# Substitutions in a nanobody designed against a DUF4911 domain-containing protein

The target was a DUF4911 domain-containing protein from Desulfobulbaceae.

Target sequence: MVHDDLCEFCFRIRPERISLFRFILEGYDGLATLSTLDARKGYVKTLVPKSRVGEFLPLMASISALLKK

Starting nanobody, numbered sequentially along the chain: QVQLQESGGGSVQAGGSLTLSCAASGYKDRSYYSGWFRQAPGKENEGVAAIDVSDGSTTYADSVKGRFTISRDNAKDTVYLRMNSLKPEDTAIYYCASVYQDEEEPVNDLYWGQGTQVTVSS

Modelled complex:
Amino acid sequence: MVHDDLCEFCFRIRPERISLFRFILEGYDGLATLSTLDARKGYVKTLVPKSRVGEFLPLMASISALLKK
Amino acid sequence: QVQLQESGGGSVQAGGSLTLSCAASGYKDRSYYSGWFRQAPGKENEGVAAIDVSDGSTTYADSVKGRFTISRDNAKDTVYLRMNSLKPEDTAIYYCASVYQDEEEPVNDLYWGQGTQVTVSS
């Protein structure tokens, strides 16, 4: 694999939506790896290949309300 | 709280040019990432261009490479999309999006605007 730098984006979402967020991201092969930083507060970290940030941001815009409410 | 406002959309003939602007208002530190995405009728959102504010590196969708240029004015926190050699297939609502570091929490905040229409007639 050609090296592709990873960008880090951290979000606060509803704790009960973390599994939903992971499930959505897994549907986009290789788009993002999700880690939980603080399950109680709903802090999560996503690592996104720099070349795919343009794809990632519009996805986040489309699902943001689902994850935060 | 940040609000993003797109401007510069309109109707042009194929082969024409437009420059879109995305101005941020509200008190925030400088954004970390900014980008443009678009949605044509009946289609999914498509990422168009993005810029990493820290090093100025840019990425583009294959469909716009060589025709579109993203740039940013750091002093004004304004992002531009210069669109040349426009095609009817570029017709869409264009949205800007920006990522900021939250002032109180160790997380990022993602904002996007209401969009600006670009229509390219053949």
């Amino acid at each position: 694999m050609v090296h592709d730098d990873l960008c880090e984006f951290c979000f606060r979402i509803r704790p009960e939506r973390i599994s939903l967020f992971r499930f959505i991201l897994e549907g986009y092969d290789g788009l993002a790896t999700l880690s939980t930083l603080d399950a109680r507060k709903g802090y999560v970290k996503t690592l996104v290949p720099k070349s795919r940030v343009g794809e990632f941001l519009p996805l986040m815009a489309s699902i943001s309300a689902l994850l935060k409410k | 709280q940040v609000q993003l406002q797109e401007s510069g959309g309109g109707s042009v003939q194929a082969g024409g040019s437009l420059t879109l602007s995305c101005a941020a208002s509200g008190y925030k530190d400088r954004s970390y990432y900014s980008g443009w995405f678009r949605q044509a009728p009946g289609k999914e959102n498509e990422g168009v261009a993005a810029i990493d504010v820290s090093d100025g590196s840019t990425t583009y969708a294959d469909s716009v490479k060589g025709r579109f240029t993203i740039s940013r004015d750091n002093a004004k926190d304004t992002v531009y999309l210069r669109m040349n050699s426009l095609k009817p297939e570029d017709t869409a609502i264009y949205y800007c999006a920006s990522v900021y570091q939250d002032e109180e929490e160790p997380v990022n905040d993602l904002y996007w605007g209401q969009g600006t229409q670009v229509t390219v007639s053949s």

All structures described here, and every gain, loss or lack of change in affinity, were computed rather than measured.

Variant 1. A50Y+E105M lowered predicted affinity relative to the starting nanobody, which remained the template. In CDR2, A50 had only grazed target G54, whereas tyrosine rested against target helix residues G54 and L57. In CDR3, methionine still touched target Y43 but lost the glutamate's hydrogen bond to it and its salt bridge to target R12. The polar losses may have outweighed the added packing.

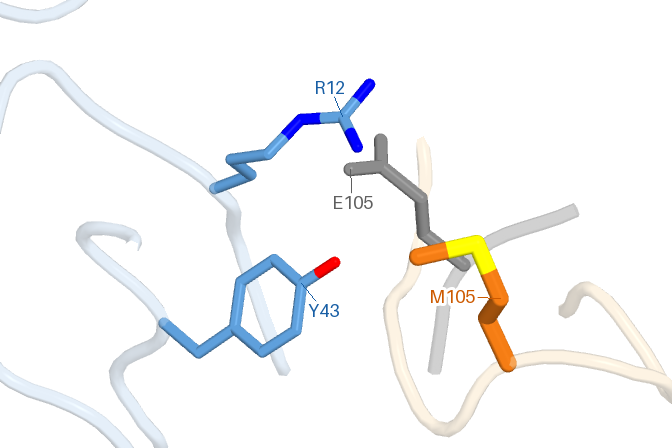
E105M beside target R12 and Y43, with the old side chain in gray, the new one in orange and target residues in blue. The close-ups each come from a single predicted structure, whose polar contacts are dashed; the text follows the consensus of the predictions, so the two can differ.

Variant 2. A50S+V107F was strongly disfavored by the calculation. In CDR3, V107 had nestled among target strand residues C10, F11, R12 and Y43, while A50 made little contact. No reliable complex was obtained, so crowding by the larger phenylalanine is only a possible explanation.

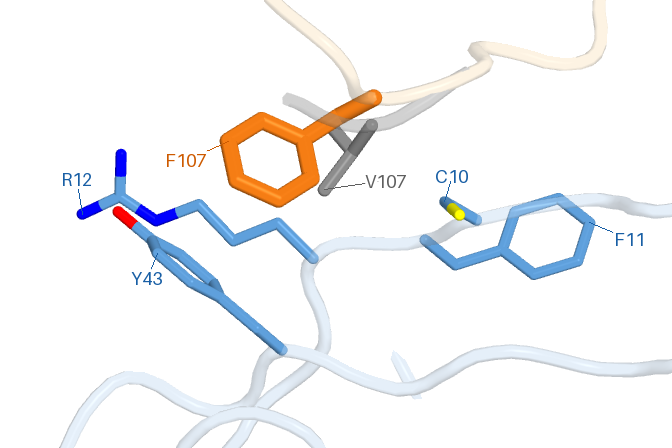
V107F with target C10, F11, R12 and Y43.

Variant 3. With Y33G+D55E, predicted affinity was far lower, and the nanobody could not be placed with confidence. Glycine removed the CDR1 ring that had covered target C7, F9 and V53, while glutamate lengthened a CDR2 side chain that had paired with target K50. Losing the ring seems the likelier cause, since D55E preserved the charge.

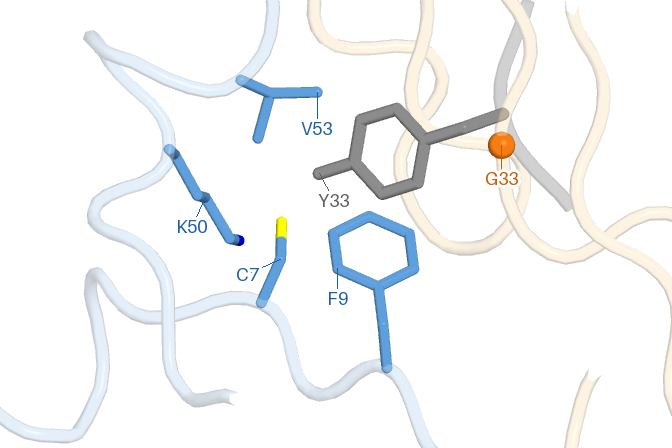
Y33G with target C7, F9, K50 and V53.

Variant 4. Y32R+Q101R increased predicted affinity and became the template. Y32 in CDR1 had made no persistent contact, but arginine hydrogen-bonded to the backbone of target E8 and lay against target F9, as its long stem and polar tip allow. Position 101 in CDR3 had no stable partner before or after, and nanobody L110 gained packing against target A61. The contacts pointed to R32, although its effect was not isolated.

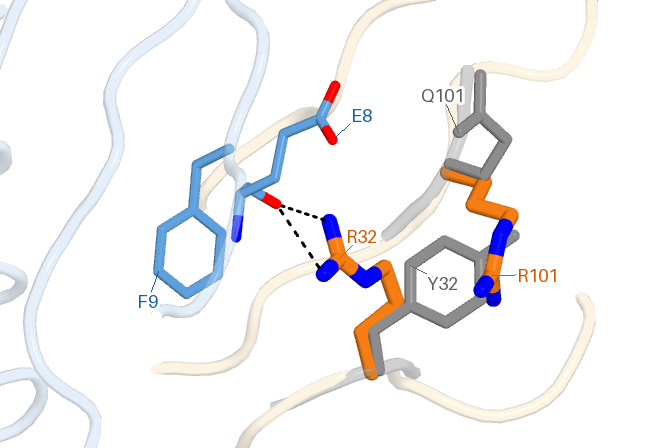
Y32R+Q101R with target E8 and F9.

Variant 5. Y33W+N108K was predicted to be very harmful and gave no dependable model of the complex. In the template, Y33 covered target C7, F9 and V53, while N108 in CDR3 hydrogen-bonded to the backbone of target C10 through both its main chain and its side chain. Either the larger ring or the long, positive lysine could have disrupted this arrangement.

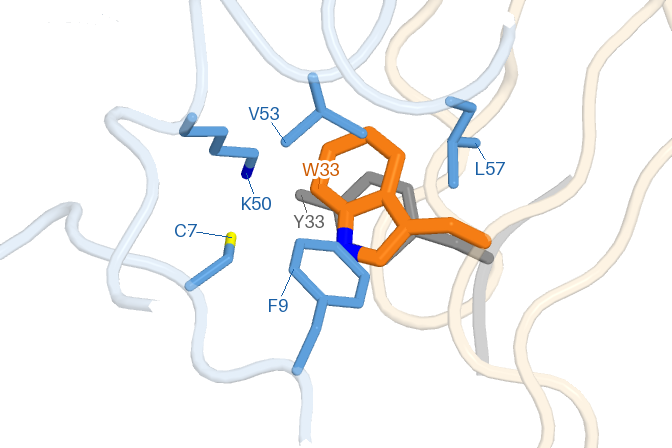
Y33W with target C7, F9, K50, V53 and L57.

Variant 6. Y33W+N108D was favored by the calculation and was carried forward as the template. Tryptophan covered the same target residues as tyrosine, and aspartate kept the hydrogen bonds to target C10. This variant differed from variant 5 only at position 108, so lysine accounted for the gap between them. A short hydrogen-bond acceptor probably suits this strand edge better than a long cation, but the unchanged contacts did not explain the gain over the previous template.

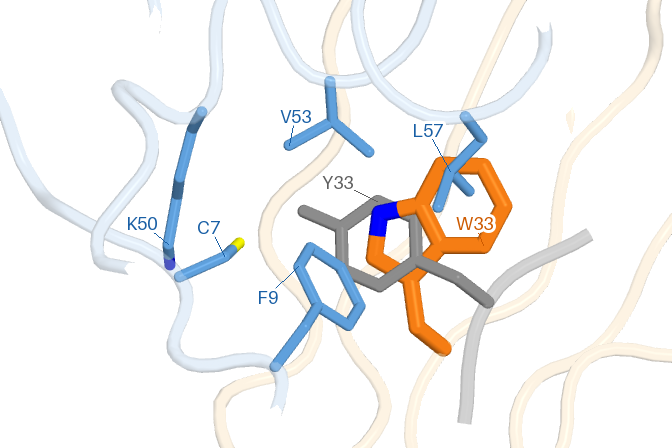
Y33W among target C7, F9, K50, V53 and L57.

Variant 7. R32Y+D108Y sharply decreased predicted affinity. Both tyrosines leaned on target F9, and Y108 also packed against target C10 and kept the main-chain pairing with it. However, the side-chain hydrogen bonds to the backbone of target E8 and C10 disappeared. Aromatic packing appeared to be a poor replacement for them.

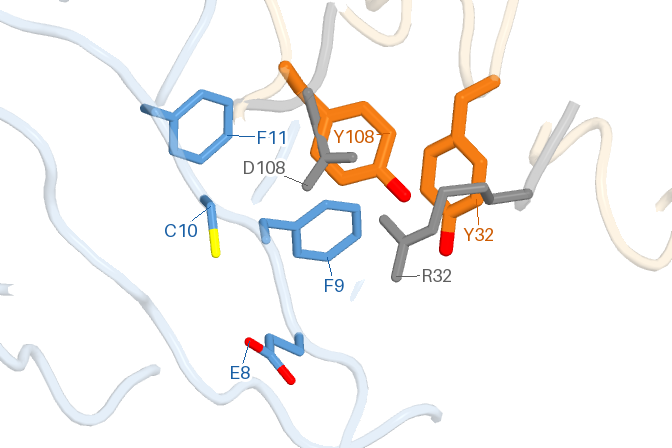
R32Y+D108Y with target E8, F9, C10 and F11.

Variant 8. D55N+D108N was computed to be unfavorable. N55 merely brushed target K50, with which aspartate had formed a salt bridge. N108 kept the hydrogen bonds to target C10 and added contact with target F11, and framework W112 gained contact with target S64. The broken salt bridge was the most visible cost, although removing either negative charge could have mattered.

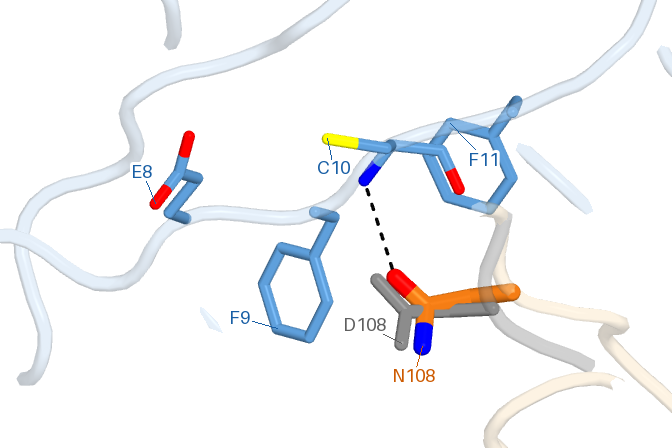
D108N with target E8, F9, C10 and F11.

Variant 9. V107T+D108E left predicted affinity about the same, and the template was retained. Threonine, similar in shape to valine, kept the contacts with target C10, F11, R12 and Y43, and glutamate reproduced the hydrogen bonds to target C10. Nanobody D109 gained a salt bridge to target K68 and W112 met target S64, with no net benefit. Preserving shape at 107 and charge at 108 may explain the tolerance.

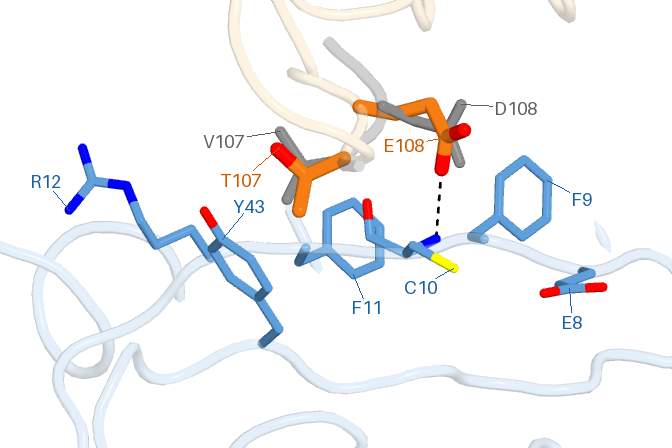
V107T+D108E with target E8, F9, C10, F11, R12 and Y43.

Variant 10. D52W+P106W was predicted to be harmless but no improvement, and was not adopted. In CDR2, W52 gave up the salt bridge to target K50 while still touching it, and extended onto target C7 and F9. In CDR3, W106 lost the proline's packing against target Y43 and only skimmed target E8 and C10. Nanobody D108 also gained contact with target F9, so gains and losses may have cancelled.

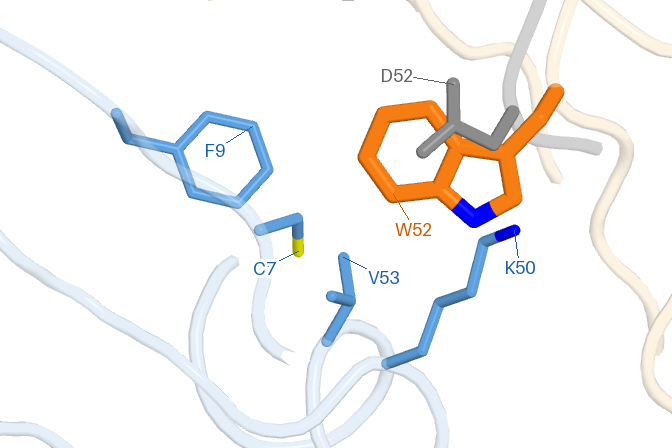
D52W with target C7, F9, K50 and V53.

Variant 11. For D108S+L110V, predicted affinity was much lower. Serine kept the main-chain pairing with target C10 but lost the side-chain hydrogen bond. At position 110 in CDR3, valine contacted target F11 and M60, whereas leucine had rested on target L57. Either change could have been costly, and a new salt bridge between nanobody D109 and target K68 did not compensate.

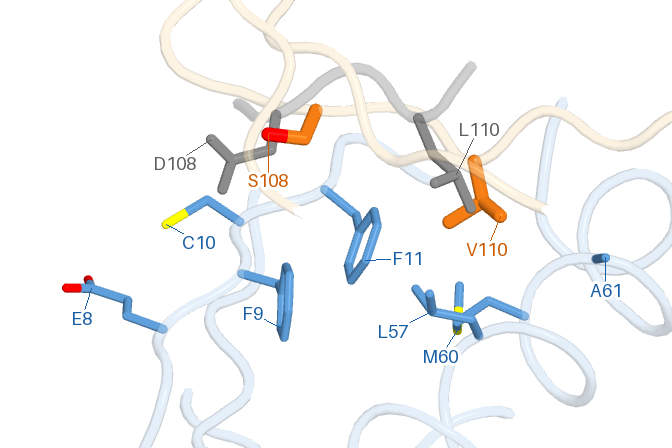
D108S+L110V with target C10, F11, L57, M60 and neighboring residues.

Variant 12. D108E+L110I was disfavored by the calculation. Glutamate maintained the bonds to target C10, and isoleucine touched target F11 and M60 as well as L57, while nanobody D52 lost its packing against target K50. Because D108E had been tolerated in variant 9, albeit with a different partner, the β-branched isoleucine was the likelier liability despite its wider contacts.

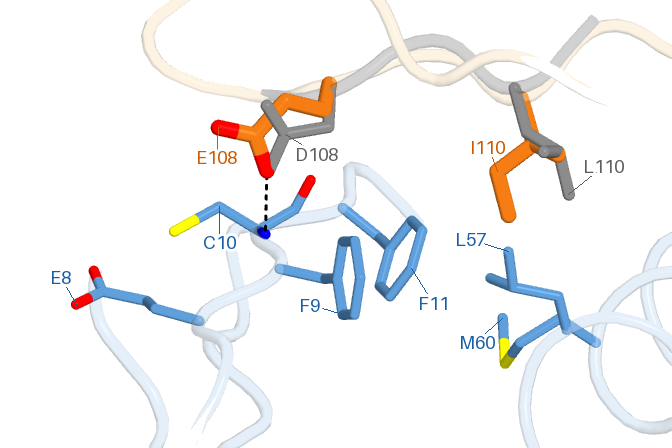
D108E+L110I with target E8, F9, C10, F11, L57 and M60.

Variant 13. D108K+L110V was computed to be highly unfavorable, with no trustworthy binding geometry. The replaced residues had bonded to target C10 and packed against target L57, respectively. Variant 11, identical except for serine at 108, had still given a defined complex, which again suggested that lysine fits poorly beside the target strand.

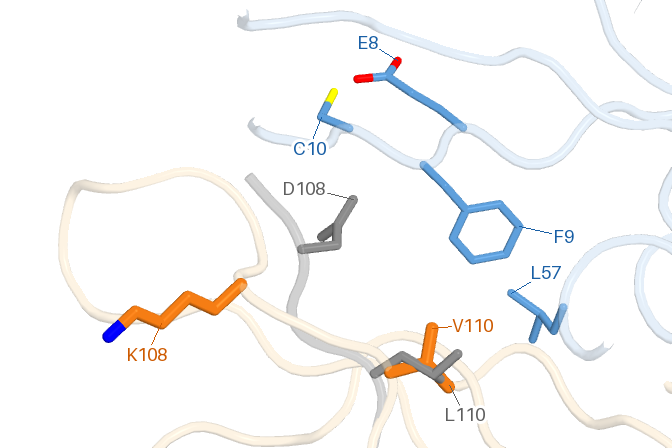
D108K+L110V laid onto the template's pose, with target E8, F9, C10 and L57.

Variant 14. V99I+P106G gave higher predicted affinity and became the template. In CDR3, the larger isoleucine reached target L57 while keeping valine's contact with target F9. G106 lost the proline's contact with target Y43, and nanobody V107 withdrew from target C10, F11 and R12. Meanwhile, nanobody D108 and W112 gained packing against target F9 and S64, respectively, and D109 formed a salt bridge to target K68. Better hydrophobic filling, a loop freed to resettle by glycine, or both could explain the gain.

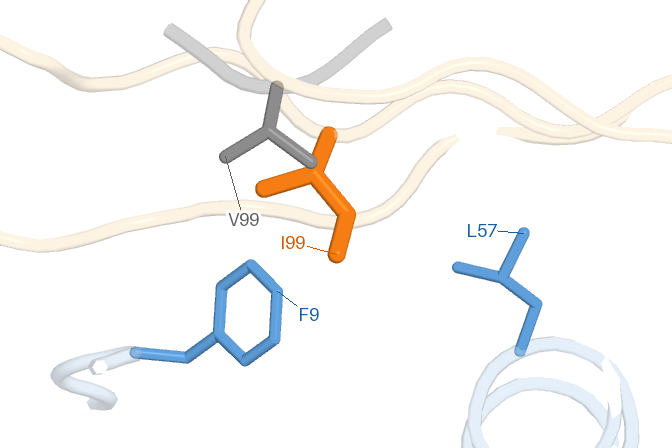
V99I with target F9 and L57.

Variant 15. D52T+R101G caused a large decrease in predicted affinity, leaving the nanobody's placement uncertain. In this template, D52 formed a salt bridge with target K50, and R101 had come to form one with target E8. Removing both charges plausibly caused the decrease, although added flexibility from glycine may have contributed.

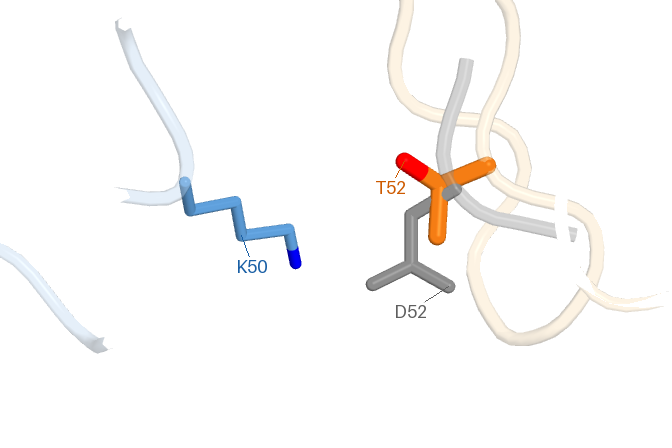
D52T with target K50.

Variant 16. T59W+I99E was predicted to be severely harmful, and no convincing complex emerged. T59 in CDR2 had touched target S51 and hydrogen-bonded to its backbone, a role that bulky tryptophan would be unlikely to fill. Glutamate at 99 would have placed a charge against the nonpolar target F9 and L57. Either substitution might have been enough.

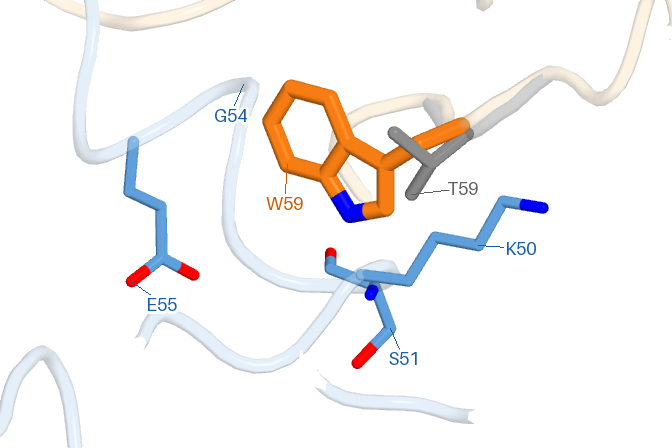
T59W laid onto the template's pose, with target K50, S51, G54 and E55.

Variant 17. E105G+D108T lowered predicted affinity greatly. Glycine removed the marginal contact of E105 with target R12 and Y43, and nanobody V107 also lost its packing against target Y43. T108 kept the hydrogen bonds to target C10 and touched target F11 instead of F9. These modest changes did not fully explain so large a drop, and lost negative charge or a looser CDR3 may have played a part.

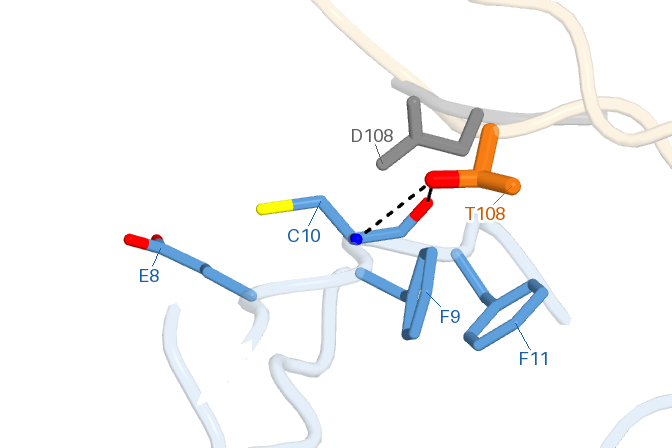
D108T with target E8, F9, C10 and F11.

Variant 14 was the best design overall, with a confidently modelled interface and far higher predicted affinity than the starting nanobody. It carried Y32R+Y33W+V99I+Q101R+P106G+N108D, accumulated through variants 4, 6 and 14.

Final nanobody: QVQLQESGGGSVQAGGSLTLSCAASGYKDRSRWSGWFRQAPGKENEGVAAIDVSDGSTTYADSVKGRFTISRDNAKDTVYLRMNSLKPEDTAIYYCASIYRDEEEGVDDLYWGQGTQVTVSS

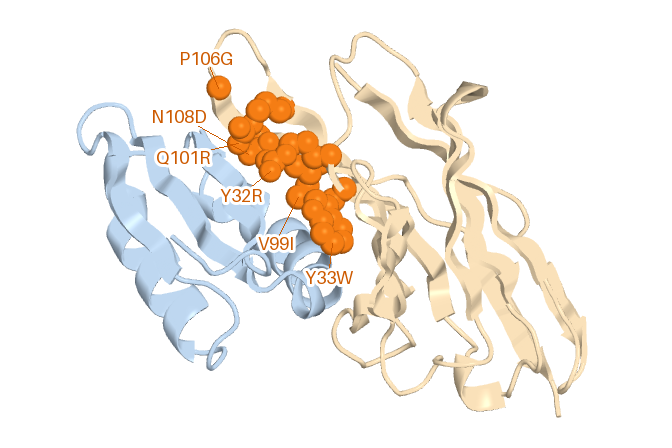
The whole final complex, with the target in pale blue, the nanobody in pale orange and side chains that differ from the start as orange spheres.

The predictions favored a binder that hydrogen-bonds to the target's strand edge and covers the adjoining nonpolar surface, although paired substitutions leave most single-position preferences as inferences. At the strand, they favored nanobody R32 against the backbone of target E8 and aspartate at 108 against that of target C10, with glutamate tolerated alongside V107T. The nonpolar surface suited an aromatic residue at nanobody position 33 over target C7, F9 and V53, isoleucine at 99 against target F9 and L57, and leucine at 110 beside target M60 and A61. Framework F37 and W112, never varied, extended this cover along the target helix.

Around this core, the favored design had complementary polar groups: nanobody D52, D55 and S57 at target K50, R101 at target E8, D109 at target K68 and T59 at target S51. The calculations argued most clearly against lysine at nanobody position 108. They also disfavored variants with tyrosine, serine or threonine there, glycine at 33, a charge at 99, a β-branched residue at 110, or a large aromatic at 59 or 107. Variants that removed a salt bridge had lower predicted affinity, except for the one in which W52 added packing against target C7 and F9.